Reading a nanobody interface with a UbiC-associated domain

A methionine stands at the very start of the target chain, beside a stretch of sheet bearing aromatic and aliphatic side chains, with charged residues around the rim. This is our site, on the UbiC transcription regulator-associated domain-containing protein from Actinomycetes.

Target sequence: MVFIERLRYLGDLPLSLDLTYLVPDIGTEVLGHALESEDVFPLIEQVSGQPLGSASLALEAIPADPHTAATLQLPDGAALLMLERLTSLDDGRPVDLEYIRMRGDRITMRGSLTRSST

Starting nanobody: EVQLVESGGGLVQPGGSLRLSCAASGRTSRIVAMGWFRQAPGQEREFVALIFLRVDMIDYSDSAKGRFTISRDNAKNTVYLQMNSLKPEDTGVYFCAADALGGPPFTYWGQGTQVTVSS

The predicted pose of the binder on its target:
Amino acid sequence: MVFIERLRYLGDLPLSLDLTYLVPDIGTEVLGHALESEDVFPLIEQVSGQPLGSASLALEAIPADPHTAATLQLPDGAALLMLERLTSLDDGRPVDLEYIRMRGDRITMRGSLTRSST
Amino acid sequence: EVQLVESGGGLVQPGGSLRLSCAASGRTSRIVAMGWFRQAPGQEREFVALIFLRVDMIDYSDSAKGRFTISRDNAKNTVYLQMNSLKPEDTGVYFCAADALGGPPFTYWGQGTQVTVSS
């Protein structure tokens, strides 16, 4: 298992601390790329030779641990929004697990629901 | 803090089986993965198997594939390694390790359990 930790910015503001676990065959080749400037999903498709399929998502509110708080320039215990995402190739093989810890003071997630007639 | 306690090691003949257990206690809510590493005398510690606790994702080393099975029981905070078709090359100390959010990978380690496969 290959793991990568990246700090993401919105302008100059540290916005999220992203932990990525990649399966070894894909992760080894992905490490040969400029991860600061390239999106991981297109790299996975390029390296595997297969399109991505689906992802499962879980979203949680958590208090920041000391390392994450320091890295994101937040007070100790500040609210984080954590996105857990497991991404599979189009054949259903899980290849990428991410824990994206986002500043709770800068992130709003919005959605709309429509009642189905059937 | 997280504490990891391994059990199930022992002496077994080639072709035999063992089941290792690793029980986690303490602040387990941040643990996202647990796994097994082993160290033979005079060698560096090597990866054996990894299981994620919150999603259905497992990884094996090449030497473990087809012979070893990692599993979890989240209600008991316990991970198991079923080792079948054991070979003398599998001899070593087997360590449980845990990966928790907010720190370096695999920050927490057990003290290890000895597995000996001999004639």
């Amino acid at each position: 298992m290959v793991f990568i930790e990246r700090l993401r910015y919105l302008g100059d503001l540290p916005l999220s601390l992203d932990l990525t676990y990649l399966v070894p065959d894909i992760g080894t080749e992905v490490l040969g790329h400029a991860l600061e400037s390239e999106d991981v999903f297109p790299l996975i498709e390029q390296v595997s030779g297969q399109p991505l399929g689906s992802a499962s998502l879980a979203l949680e509110a958590i208090p920041a641990d000391p390392h994450t708080a320091a890295t994101l320039q937040l007070p100790d215990g500040a609210a984080l929004l954590m996105l857990e995402r497991l991404t599979s190739l189009d054949d259903g093989r899980p290849v990428d697990l991410e824990y994206i810890r986002m500043r709770g003071d800068r992130i709003t997630m919005r959605g709309s629901l429509t009642r189905s007639s059937t | 803090e997280v504490q990891l306690v391994e059990s199930g090691g022992g002496l077994v003949q080639p072709g035999g089986s063992l089941r290792l257990s690793c029980a986690a206690s303490g602040r387990t809510s941040r643990i996202v993965a647990m796994g097994w590493f082993r160290q033979a005398p005079g060698q560096e510690r090597e990866f054996v198997a990894l299981i994620f606790l919150r999603v259905d994702m497992i990884d094996y080393s090449d030497s473990a594939k087809g012979r070893f099975t990692i599993s979890r029981d989240n209600a008991k905070n316990t991970v198991y390694l079923q080792m079948n078709s054991l070979k003398p090359e599998d001899t070593g100390v087997y360590f449980c390790a845990a990966d928790a959010l907010g720190g370096p990978p695999f920050t927490y380690w057990g003290q290890g359990t000895q597995v000996t496969v001999s004639s």

Nobody has measured binding here: every structure and outcome is a computed prediction. Numbering runs sequentially along each chain, not by an antibody scheme. Edits are always in the binder, and each mutant is compared with the working design, the best so far.

Problem. Is the V32S/G102A mutant predicted to be the better binder?

Solution. No, predicted worse. In CDR1, S32 still meets target Y99, and in CDR3, A102 gains a backbone hydrogen bond to target R101. Serine may cover the aromatic ring less well than valine, but the edits are not separated.

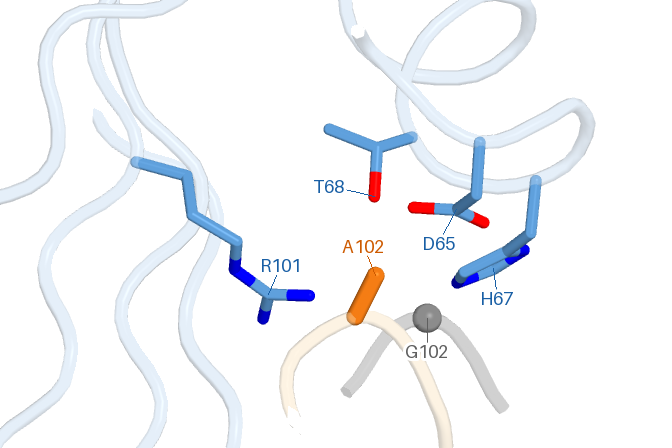
G102A near target D65, H67, T68 and R101, with the old side chain gray, the new one orange and target residues blue. Throughout, dashed lines are the polar contacts of just the one model drawn; the text follows the consensus of the predictions, so the two can differ.

Problem. Is F52L/D99Y likely to strengthen binding?

Solution. No, it probably weakens it greatly. In CDR2, L52 keeps target Y21 and L97 but loses target M1. The new CDR3 tyrosine lies against target L19, giving up the aspartate's hydrogen bond to target Y21. Either loss could matter.

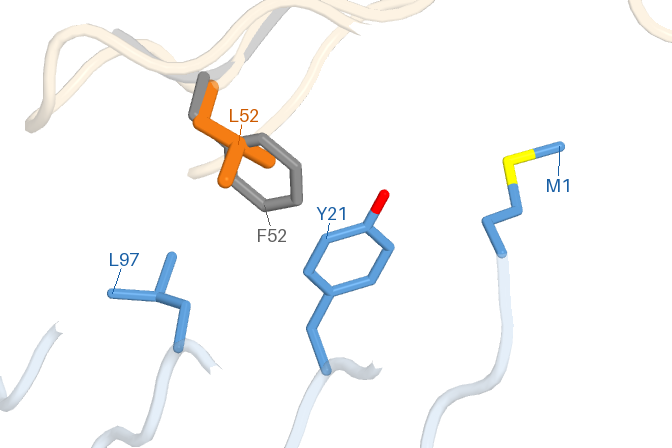
F52L with target M1, Y21 and L97.

Problem. Does D99W/G102A/P105D make a better binder in the model?

Solution. Yes, it does, and this becomes the working design. W99 rests on target M1 and F3, A102 touches target D65, and D105 lacks proline's contact with target F3. The pose shifts, bringing framework F37 and F47 onto target M1. Enclosing that greasy side chain plausibly outweighs the lost hydrogen bond to target Y21.

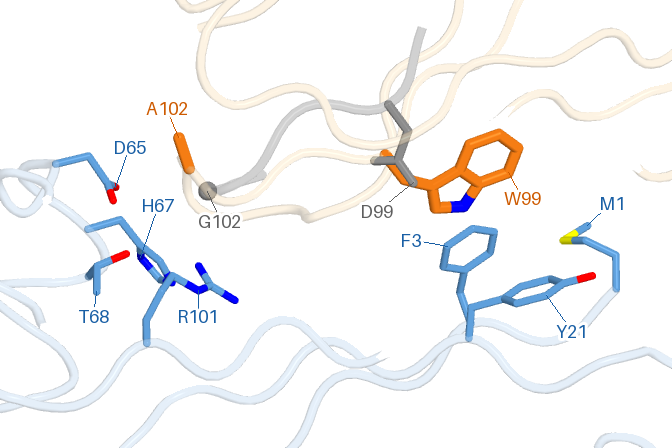
D99W and G102A with target M1, F3, Y21 and D65.

Problem. Is R30Q/V32L/A33P predicted to be the better binder?

Solution. No, predicted far worse. Neutral Q30 loses arginine's salt bridge to target D65 and hydrogen bond to the target P63 backbone. L32 adds target Y21 and P33 only grazes it, while the pose shifts and the framework phenylalanines leave target M1.

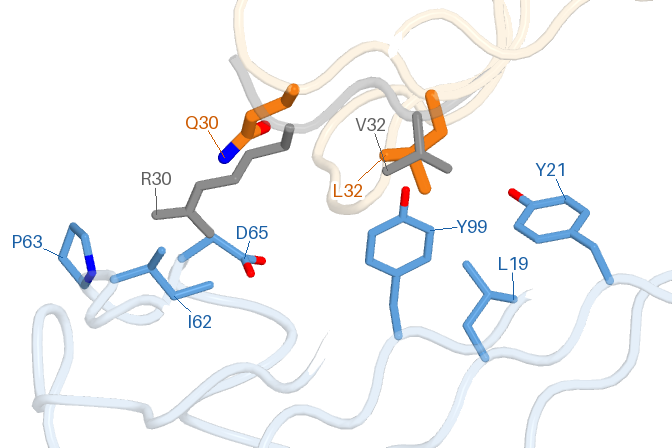
R30Q and V32L with target Y21, P63, D65 and Y99.

Problem. Is W99Y/A102G/G103S likely to strengthen binding?

Solution. No, it probably weakens it. The binder's tyrosine trades target M1 for L19, G102 only brushes target D65, and S103 loses glycine's backbone hydrogen bond to that aspartate. CDR3 seems less well seated.

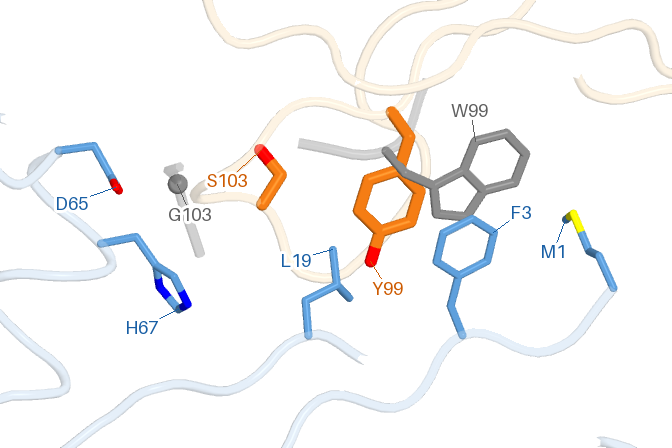
W99Y and G103S with target M1, F3, L19 and D65.

Problem. Does D59E/D105L improve predicted binding?

Solution. Yes, it does, and both edits carry forward. In CDR2, the longer E59 keeps the hydrogen bond to target Y21, adds one to the target M1 backbone and reaches target P24. L105 covers target F3 and L19, a nonpolar patch the aspartate left unused. W99 moves over to target L19 and Y99.

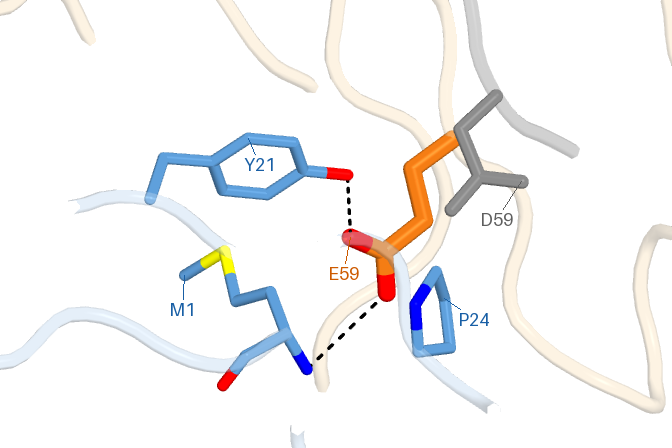
D59E with target M1, Y21 and P24.

Problem. Is L50D/G103P predicted to be the better binder?

Solution. No, predicted far worse. CDR2 residue 50 leaves target F3 and puts a charge against target M1, which loses the framework phenylalanines. P103 touches target H67, but proline restricts the loop and has no backbone NH. Both changes could be costly.

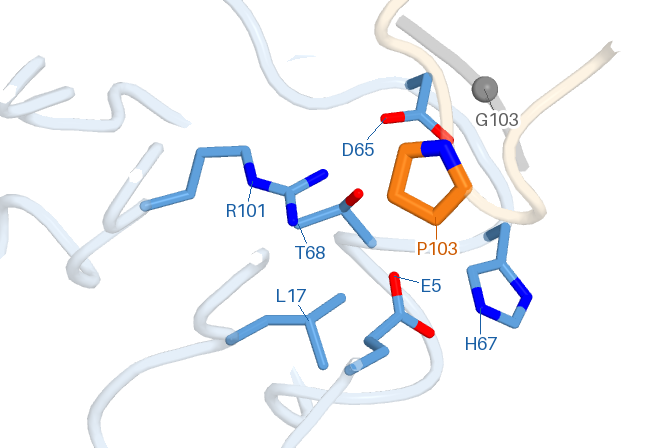
G103P with target D65, H67, T68 and R101.

Problem. Is V55M/A102H/L105Y likely to strengthen binding?

Solution. No, it probably weakens it greatly. M55 keeps target L86 and L97, Y105 keeps target F3 and L19, and H102 merely skims target D65. These similar contacts do not explain so large a drop.

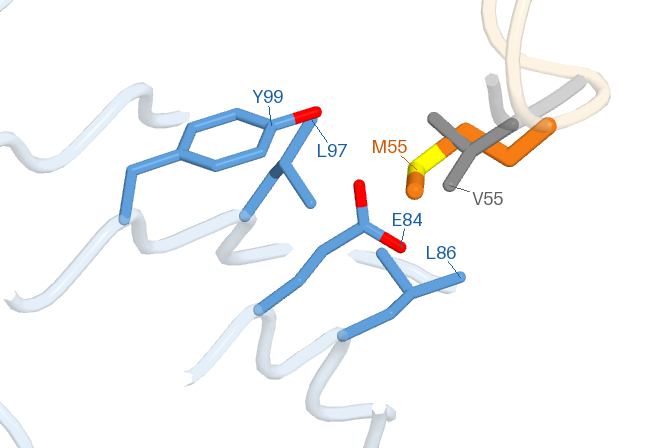
V55M with target E84, L86, L97 and Y99.

Problem. Does F52Y/L101T make a better binder in the model?

Solution. No, a far worse one, with no reliable placement on the target. F52 had nestled among target F3, Y21 and L97, and L101 against target Y99. Both edits bring hydroxyls to positions that presumably favor nonpolar groups.

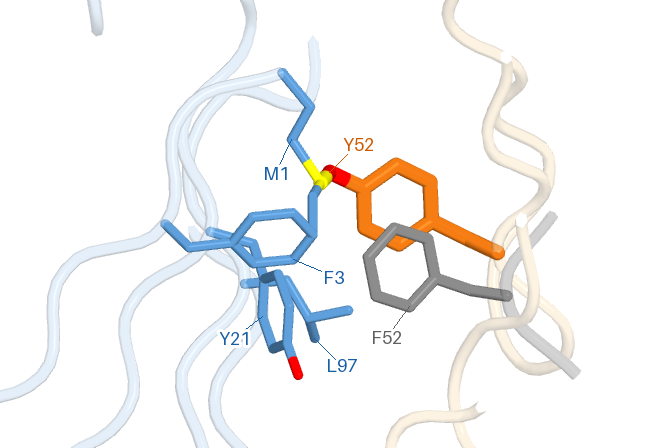
F52Y with target M1, F3, Y21 and L97.

Problem. Is F52L/L101S predicted to be the better binder?

Solution. No, predicted far worse, and again the pose is uncertain. The same two positions now both shrink, probably leaving the target's aromatic rings poorly covered. We cannot divide the blame.

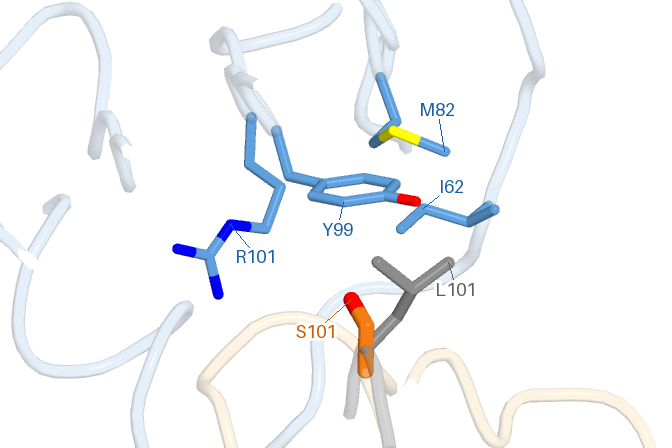
L101S, laid onto the earlier design's pose, with target I62, M82, Y99 and R101.

Problem. Is L101Q/A102V/G103R likely to strengthen binding?

Solution. No, it probably weakens it. V102 adds target R101 and R103 forms a salt bridge with target E5. However, polar Q101 leaves target Y99, and L50 and F52 leave target F3. The new charge pair apparently cannot repay the lost packing.

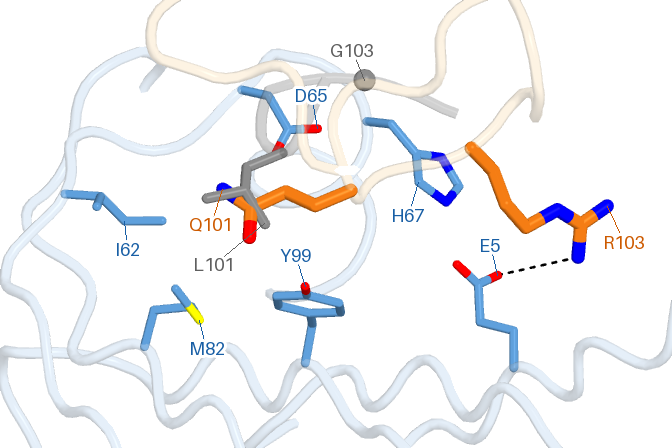
L101Q and G103R with target E5, H67, M82 and Y99.

Problem. Does L50T/L101F/G103Y improve predicted binding?

Solution. No, it makes it far worse. F101 spreads over target I62, M82 and Y99, and Y103 meets target H67. Yet T50, F52 and L105 all lose target F3, suggesting that the gains come at the expense of central packing.

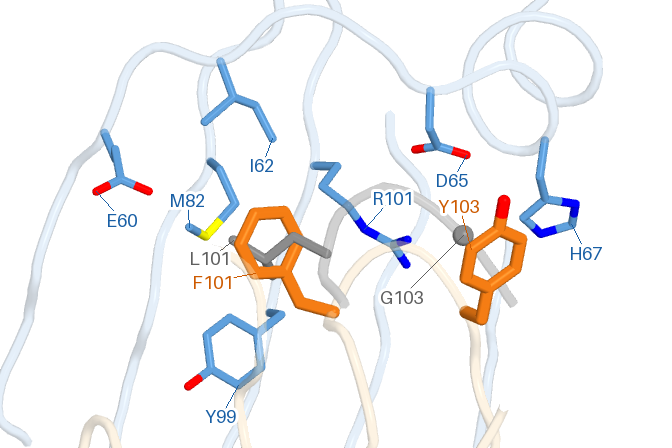
L101F and G103Y with target I62, H67, M82 and Y99.

Problem. Is V32D/M57D predicted to be the better binder?

Solution. No, predicted far worse. V32 and M57 had lain against target Y99 and Y21, where carboxylates would be poor substitutes. The nanobody adopts a different pose, with D57 salt-bridged to target R106 and D32 grazing target T108.

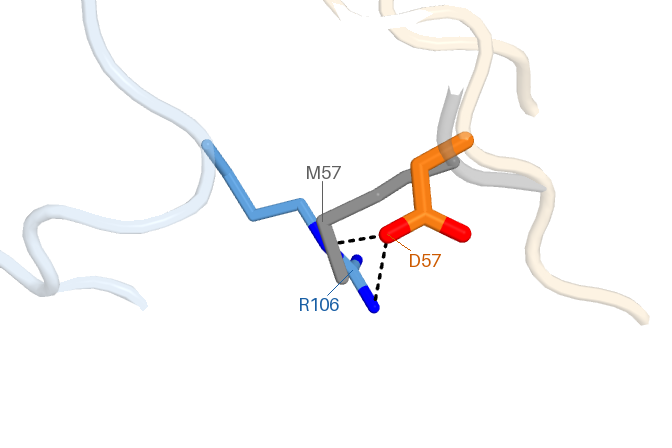
M57D with target R106, the old binder laid onto the new pose.

Problem. Is R54P/M57V likely to strengthen binding?

Solution. No, it probably weakens it greatly, and no dependable pose emerges. Proline cannot replace R54's salt bridges to target E60 and E84 and may distort CDR2. Valine also shortens the side chain that reached target Y21.

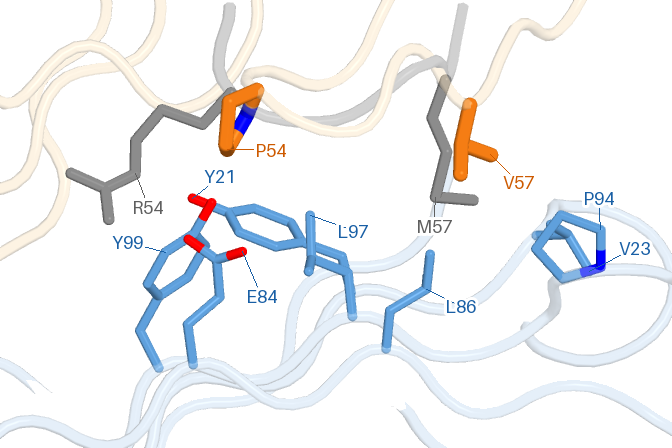
R54P and M57V with target Y21, E84, L86 and Y99.

Problem. Does R30K/G103S make a better binder in the model?

Solution. No, a far worse one. K30 trades contact with target I62 for a salt bridge to target D65, and S103 hydrogen-bonds to target H67 and T71. Meanwhile L50 loses target F3 and E59 its bond to the target M1 backbone. New bonds at the rim may pull the center out of place.

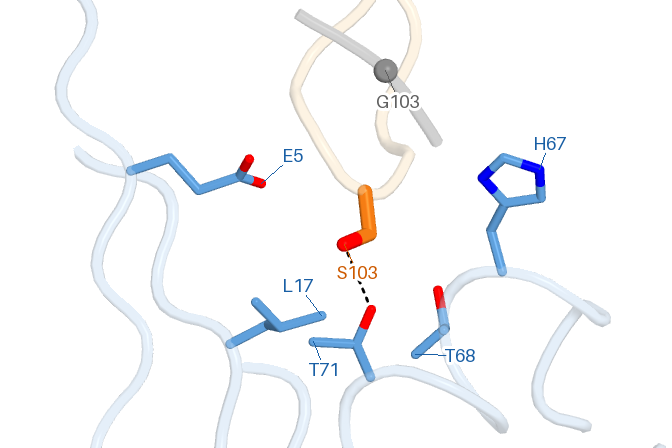
G103S with target H67, T68 and T71, the old binder laid onto the new pose.

Problem. Is L101I/P104V predicted to be the better binder?

Solution. No, predicted far worse. I101 keeps target Y99 and adds L19 and R101, while V104 reaches target E5 and H67. L50 loses target F3 and W99 loses target L19. Altered branching or the loss of proline may reshape CDR3, but the contacts alone leave the size of the drop unexplained.

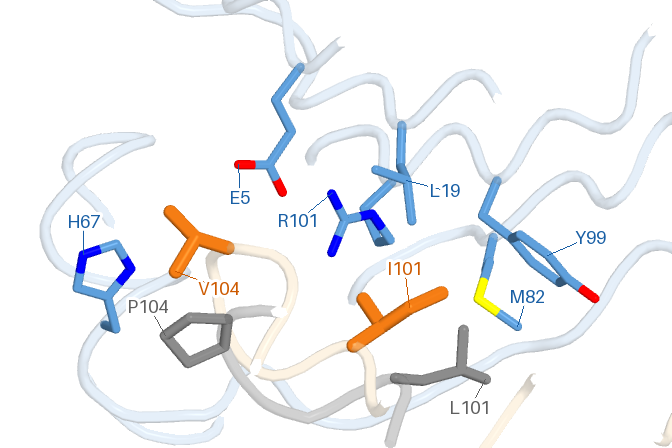
L101I and P104V with target E5, L19, H67 and Y99.

Problem. Is V32I/A102R likely to strengthen binding?

Solution. Yes, likely, and both edits are kept. I32 stays on target Y99 with an extra carbon and valine's branching. R102 lies along target H67 where alanine touched target D65, while W99 returns to target M1 and R54 to target Y99. A snugger fit is plausible, though neither edit is isolated.

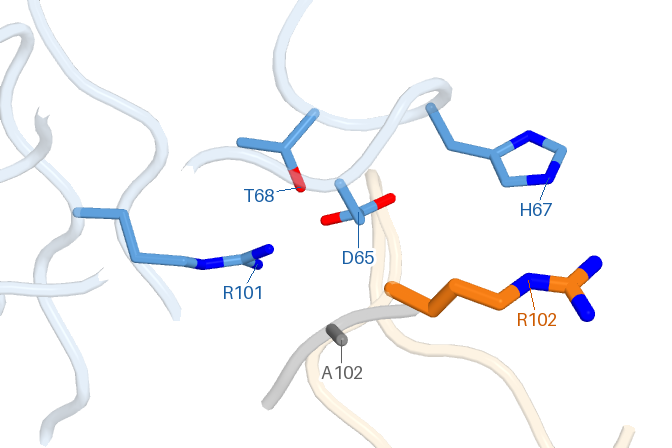
A102R with target D65, H67, T68 and R101.

That mutant is the best overall. It differs from the start by V32I/D59E/D99W/G102R/P105L and is predicted to bind far better, with a confidently modelled interface.

Final nanobody: EVQLVESGGGLVQPGGSLRLSCAASGRTSRIIAMGWFRQAPGQEREFVALIFLRVDMIEYSDSAKGRFTISRDNAKNTVYLQMNSLKPEDTGVYFCAAWALRGPLFTYWGQGTQVTVSS

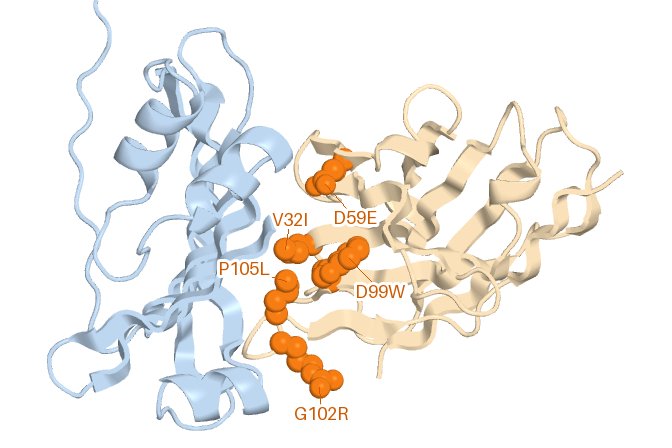
The final complex, target pale blue and binder pale orange, with side chains that differ from the start as orange spheres.

What does this target want? The predictions favor a nonpolar center. Binder F37, F47 and W99 surround target M1, and L50, F52 and L105 cover target F3. Binder F52, V55 and M57 meet the patch around target Y21 and L97, while I32 and L101 rest on target Y99.

Around that center they favor long polar side chains: binder R54 for target E60 and E84, R30 for target P63 and D65, E59 for target Y21 and the M1 backbone, and R102 along target H67. Glycine suits binder position 103, where the backbone bonds to target D65, T68 and R101.

Because edits always came in groups, the warnings are inferences. The predictions disfavor polar replacements at binder positions 32, 50 and 57, and every mutant that replaced F52, L101 or G103 fared worse, even with similar chemistry. Above all, they disfavor gaining rim contacts at the cost of packing on target M1 and F3.